Biochemist: An arginine stands out on one helix of our target, a DUF6630 family protein from Streptococcus, beside a tyrosine and several leucines.

The target sequence is: PYDIIESVKILIVIKDILGDKLMTDKEKSIYRDIIHLLTDNTTVHENLEQCLESPKGYLISNFDRFDERGMDEDDNEHDIVWIAIVDELLETGKVVELDCRVELEDFLYVFQPLVDAAGLELSDEWFDEDESVPQWCNILDKKWLSEDTYVAGIDIDSDSYVIFPSQRETLKKLLLLGKQLNHRFDLAKNL

The starting minibinder is: MPKTAEELREELPSVLFDLRLEMDPAADNGPDDESDEKIQRLISRAKRLFEELVAAKAAEAAQ

This is the structural model for those sequences.
Amino acid sequence: PYDIIESVKILIVIKDILGDKLMTDKEKSIYRDIIHLLTDNTTVHENLEQCLESPKGYLISNFDRFDERGMDEDDNEHDIVWIAIVDELLETGKVVELDCRVELEDFLYVFQPLVDAAGLELSDEWFDEDESVPQWCNILDKKWLSEDTYVAGIDIDSDSYVIFPSQRETLKKLLLLGKQLNHRFDLAKNL
Amino acid sequence: MPKTAEELREELPSVLFDLRLEMDPAADNGPDDESDEKIQRLISRAKRLFEELVAAKAAEAAQ
């Protein structure tokens, strides 16, 4: 018989499909593993723990940053957490974000502090300024081969690149963990 | 001790990543014959891990 109970069941299924899905304890644990691989900063850990417990609350407290990205409290909680991770890493200098059309001089200027912090070499002589971020990252992968270090990227489904230097084994862990959450880490050259 | 299905599900993607990296045509992975040997070793390891995973899943299902 047609009744309110069947209609409510259908609405619940539609809400789950449309991404109003709650995070499980296992998913939160995977996010924590990712966060701890990316930074030792305890303030970042505390901020992101608050985000994991209340993604909507975190967004509201940081509304201007999310608004600039076209996000609000109705967005999927997993997307809110992912952006929160990137934003905290940006604010503490653990990653850089570059427009896909960035010029070489700005790519080098923006990336240099992070490369220096990793103890890696960066030389403007290595690059063709007529290329773009993926090709420049591929060059860096080759130059840093003796350090077993690669340019990693965080896919946030935008026309910008979020990148950082990562050792091979760390990047493998990040890829595996991210995939379990339907989030993508990869070599930046493949983004 | 035999590896669990969980352990194998973690190990196999790691080997596949190394294989992806070695097979990337844009990468400078050294001489072709040495790279071909490394690719062959990675393929063999991946095949072994997959066979072990299938066996581990079958053993778990029998419980």

How do they meet?

Structural biologist: Through the binder's first helix. Its F17 lies against target L171, K172, L175 and L187, its L21 rests on Y150, and its D18 pairs with K172 and that arginine, R168. Residues numbered above a hundred always belong to the target. Every structure and outcome here comes from a computed model, with nothing measured in a lab.

Biochemist: What do D18->I and A26->Q do, both in that first helix?

Structural biologist: They are predicted to impair binding. D18 loses the charge behind its salt bridges to R168 and K172, a likely cost, while A26 had a backbone hydrogen bond to K142. The design has no reliable placement, so its contacts are unknown. The start remains the parent sequence, on which new edits are made.

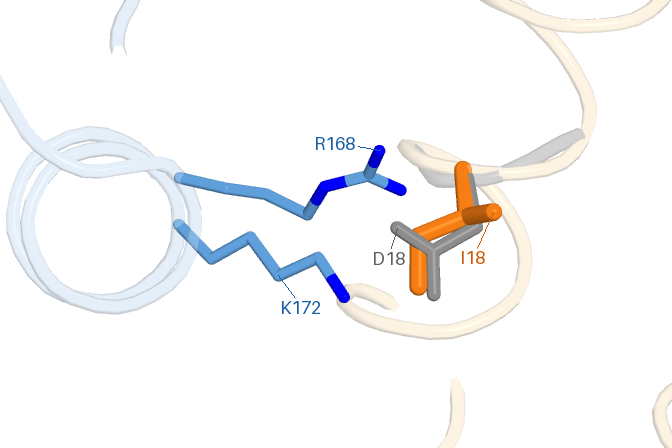
D18->I overlaid on the parent's pose near target R168 and K172, with the old side chain gray, the new one orange and target residues blue. In every panel, a dashed line is a polar contact in that particular model; the text counts only contacts that most of the models share.

Biochemist: And R9->S with P25->A, along the same helix?

Structural biologist: The pair is predicted to improve binding and carries forward. R9 only grazed L176, and neither new residue holds a contact. Binder D28 gains a salt bridge to K142 as A26 loses its hydrogen bond there. Removing proline may steady the helix, though the edited residues' contacts explain little.

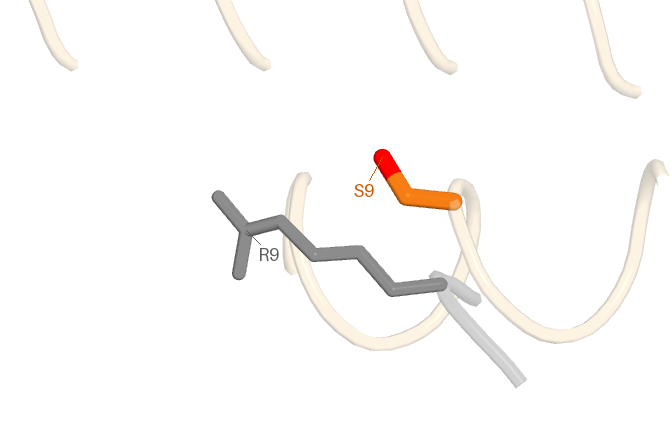
R9->S, with no target residue near enough to draw.

Biochemist: What about E22->D and N29->R, toward that helix's end?

Structural biologist: Predicted binding improves, so both stay. The shorter D22 keeps the salt bridge to R168. N29 had no lasting partner, whereas R29 packs against L145, as binder A25 now does too. Arginine's long hydrocarbon stem plausibly helps cover that leucine.

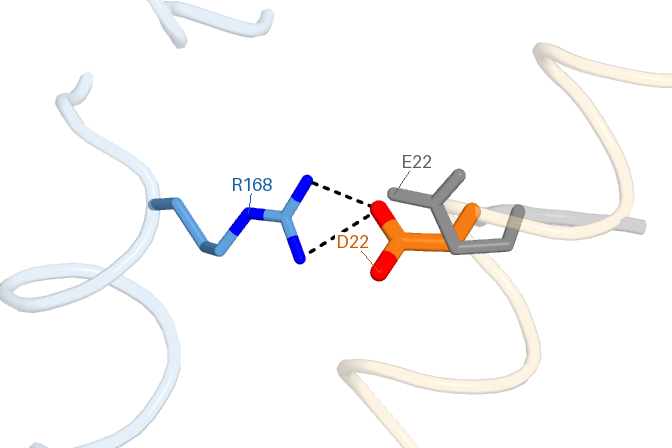
E22->D beside target R168.

Biochemist: How does E6->A with D18->E fare?

Structural biologist: It is predicted to impair binding severely and is dropped. E6, early in the helix, merely brushed the target's K26. D18 bridged R168 and K172, close to the acidic E169. Glutamate keeps the charge but reaches farther, which may spoil that fit, although the model cannot place this design with confidence.

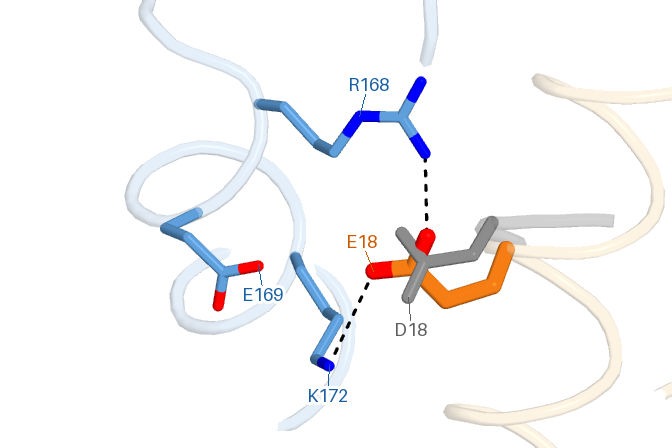
D18->E among target R168, E169 and K172.

Biochemist: What happens with D28->T and R29->K?

Structural biologist: These are predicted to improve binding and join the parent sequence. T28 gives up the salt bridge to K142 but still packs against it and adds L145, which K29 also touches. Threonine's methyl group may suit this partly greasy edge, and the charge pair appears dispensable.

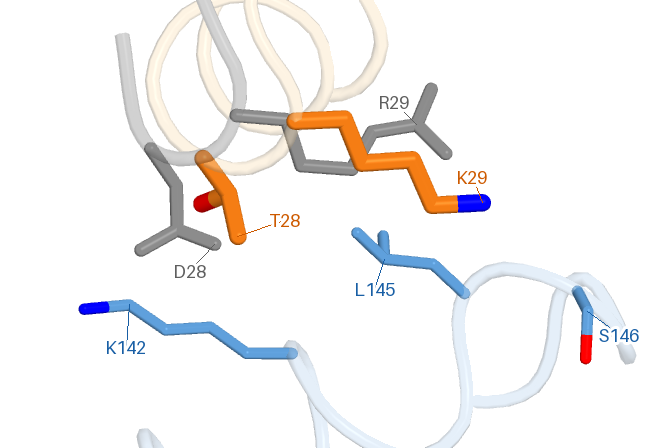
D28->T and R29->K near target K142, L145 and S146.

Biochemist: And F17->M together with K29->Y?

Structural biologist: Binding is predicted to be greatly impaired, so neither is kept. F17 spanned three leucines and K172 from mid-helix, and K29 lay on L145. No dependable pose emerges. Flexible methionine may fill the patch less well than a flat ring, but the tyrosine could also contribute.

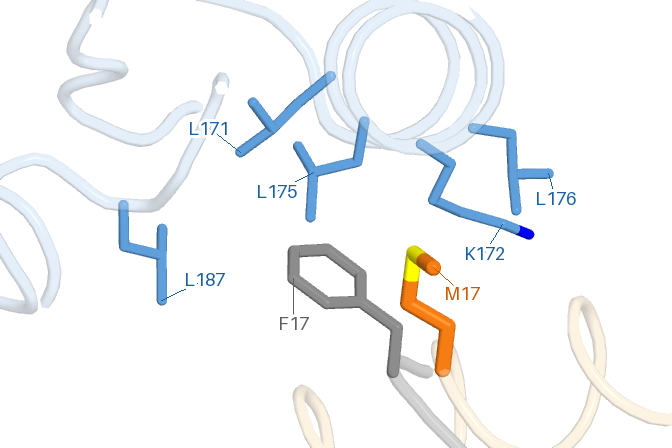
F17->M amid target L171, K172, L175, L176 and L187.

Biochemist: What comes of E10->Y and L21->F, both on the contacting helix?

Structural biologist: They are predicted to impair binding sharply, and the parent sequence stands. Y10 packs on Q180, which E10 only skimmed, and F21 adds L187 to leucine's partners, Y150 and R168. Yet F17 trades L187 for R168, and D18 stops packing on K172. Despite new polar contacts from D18 and R20, the added bulk may push its neighbours out of position.

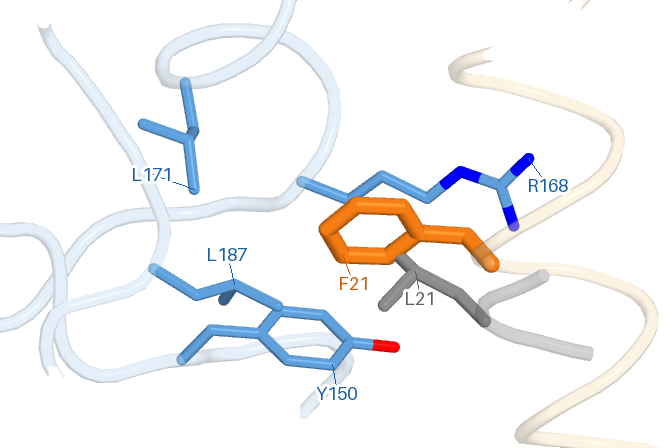
L21->F beside target Y150, R168, L171 and L187.

Biochemist: Suppose D18->E is combined with L21->Y.

Structural biologist: Again the edits are predicted to impair binding severely and are discarded. The parent's D18 and L21 both meet R168, and enlarging them may crowd it. With no trustworthy pose, that remains an inference.

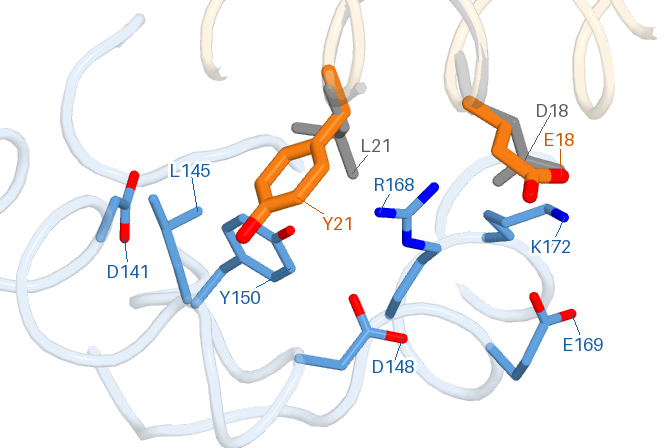
D18->E and L21->Y overlaid on the parent's pose near target Y150, R168, E169 and K172.

Biochemist: What about P13->L in the first helix and D32->T in the following loop?

Structural biologist: This design is predicted to improve binding and becomes the parent sequence. P13 had no stable contact, while L13 packs against K179, and binder R20 regains a salt bridge to D186. Position 32 stays clear of the target. Leucine favors a helix and can lie along a lysine's stem, so it is the likelier contributor.

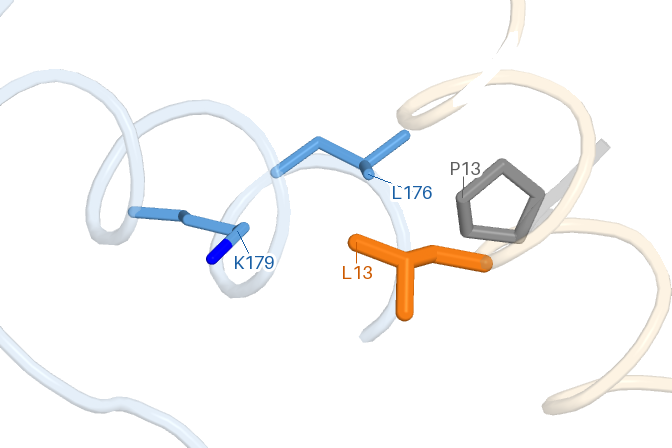
P13->L near target L176 and K179.

Biochemist: And L13->Y with L21->F?

Structural biologist: They are predicted to impair binding heavily, so both leucines remain. Y13 reaches L175 and L176 as well as K179, and F21 again adds L187, but T28 comes off K142. The rings touch more of the target, yet may prevent the helix from settling along its length.

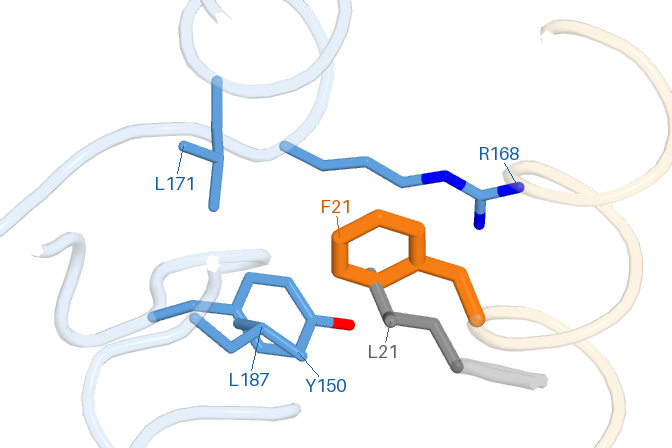
L21->F with target Y150, R168, L171 and L187.

Biochemist: How do the neighbouring edits R20->Y and L21->K turn out?

Structural biologist: Predicted binding is strongly impaired, and they are set aside. Tyrosine cannot reproduce R20's salt bridge to D186, and lysine brings positive charge to where L21 lay against R168. Repulsion is plausible, though the design's position is too uncertain to show it.

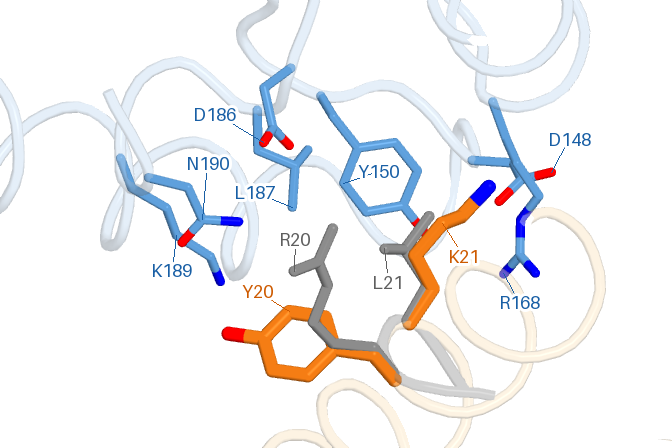
R20->Y and L21->K overlaid on the parent's pose near target Y150, R168 and D186.

Biochemist: What of E10->K, F17->R and L21->Y together?

Structural biologist: The trio is predicted to impair binding severely and goes no further. E10 was only lightly touching L176 and Q180, but F17 and L21 made central nonpolar contacts. Arginine among leucines and beside K172 looks unfavorable, although there is no credible pose to inspect.

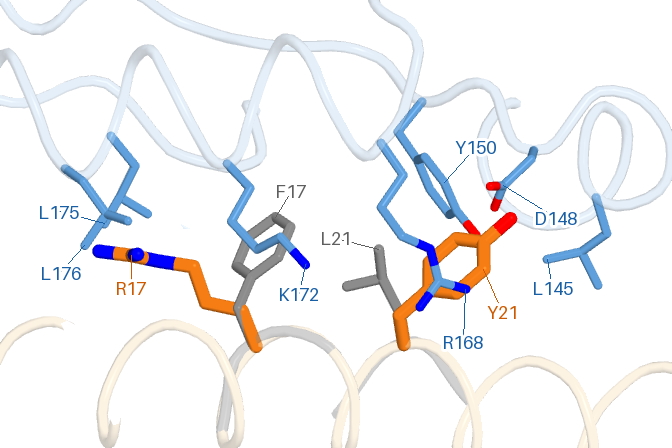
F17->R and L21->Y overlaid on the parent's pose near target Y150, R168, K172 and L175.

Biochemist: And E10->D, D18->Y and K29->G?

Structural biologist: These too are predicted to impair binding greatly, leaving the parent sequence unchanged. Position 10 had little contact to lose, but tyrosine removes D18's charge, and glycine removes the side chain covering L145 and may loosen the helix. The model finds no convincing arrangement, and the effects cannot be separated.

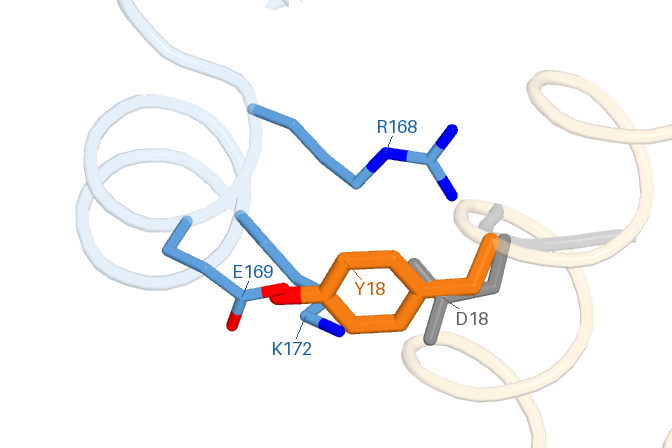
D18->Y overlaid on the parent's pose near target R168, E169 and K172.

Biochemist: What do F17->L and K29->F do?

Structural biologist: They are predicted to impair binding by a wide margin and are not retained. L17 keeps K172 and L175 but loses L171 and L187, while F29 packs on L145 as lysine did. That suggests leucine is too small to span the ring's patch.

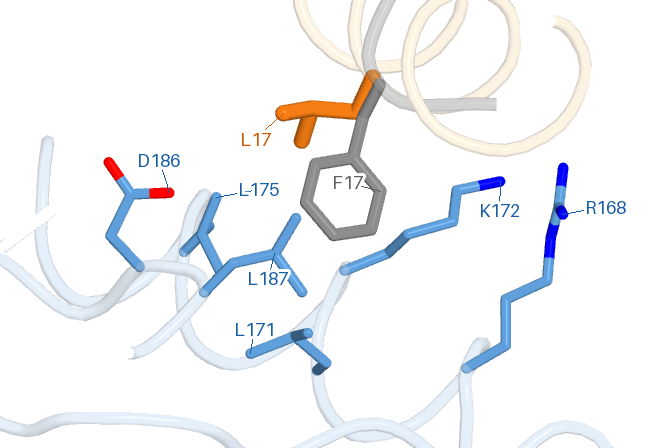
F17->L near target L171, K172, L175 and L187.

Biochemist: How about F17->M, L21->H and K29->H?

Structural biologist: Binding is predicted to be severely impaired, so the parent sequence holds. The ring over the leucine patch goes, and polar histidines replace the side chains resting on Y150 and L145. Poorer nonpolar packing is a reasonable guess, but no pose is secure enough to confirm it.

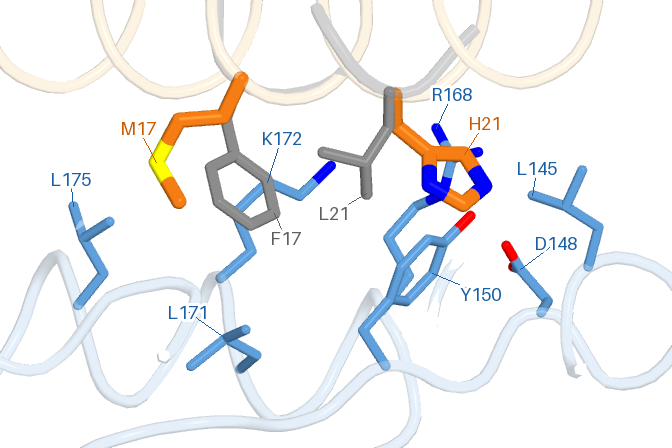
F17->M and L21->H overlaid on the parent's pose near target Y150, R168, L171 and L175.

Biochemist: And R20->Q, L21->V and K29->R?

Structural biologist: Together they are predicted to improve binding, and all carry forward. Q20 exchanges the D186 salt bridge for packing on L187 and a hydrogen bond to N190. V21 retains Y150 and R168, and R29 retains L145. Elsewhere, binder E10, L13 and S14 settle against Q180, L175 and L176, respectively. Smaller side chains at 20 and 21 may let the helix sit closer.

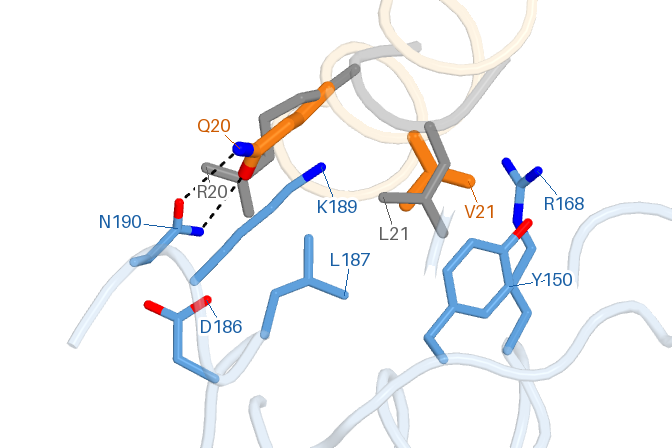
L21->V and R20->Q near target Y150, R168, L187 and N190.

Biochemist: What about E10->L, S14->E and M23->E, with K38->T in the second helix?

Structural biologist: This set is predicted to improve binding and is kept. L10 adds K179 to the contact with Q180. E14 still touches L176 and now packs against K172, forming a salt bridge with it. Position 23 has no steady contact either way, and T38 removes a positive charge near R168. Better packing and charge matching may both help.

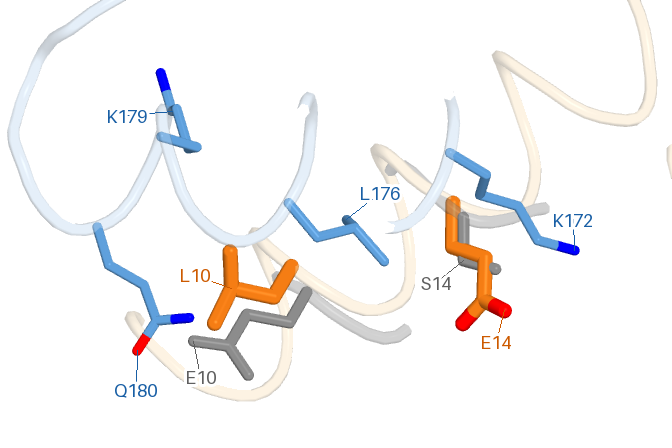
E10->L and S14->E near target K172, L176, K179 and Q180.

Biochemist: Which design is best overall?

Structural biologist: That last one, which has a confidently modelled interface and is predicted to bind far better than the start.

Its sequence is: MPKTAEELSLELLEVLFDLQVDEDAAATRGPTDESDETIQRLISRAKRLFEELVAAKAAEAAQ

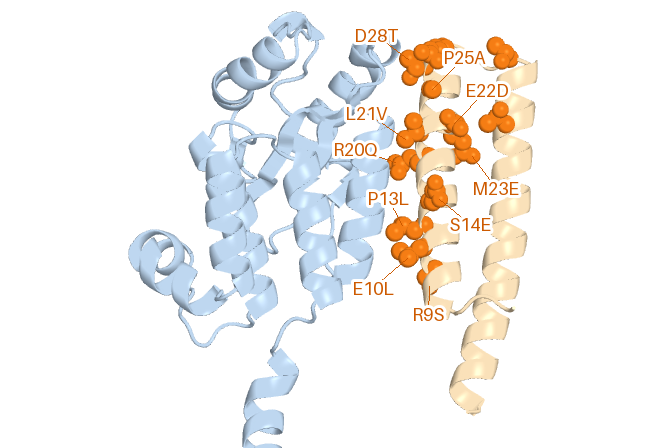
The final complex, with the target pale blue, the binder pale orange and side chains changed from the start as orange spheres.

Biochemist: So what does this target want from a binder?

Structural biologist: The predictions favor one helix with a nonpolar centre and well-placed acids. On the binder, F17 supplies a ring for L171, K172 and L175, and position 21 takes a compact aliphatic side chain against Y150 and R168. E14, D18 and D22 answer the positive charges of K172 and R168, while D24 pairs with K189 and Q20 hydrogen-bonds to N190. At one end, leucines at 10 and 13 cover the stretch from L175 to Q180. At the other, A25, T28 and a long arginine or lysine at 29 cover L145.

They disfavor replacing F17 or D18, even conservatively, and putting rings or positive charge at 21. Prolines within the helix and a lysine near R168 also seem best avoided. Since every design combines edits, these preferences are inferred from patterns, with no single edit tested alone.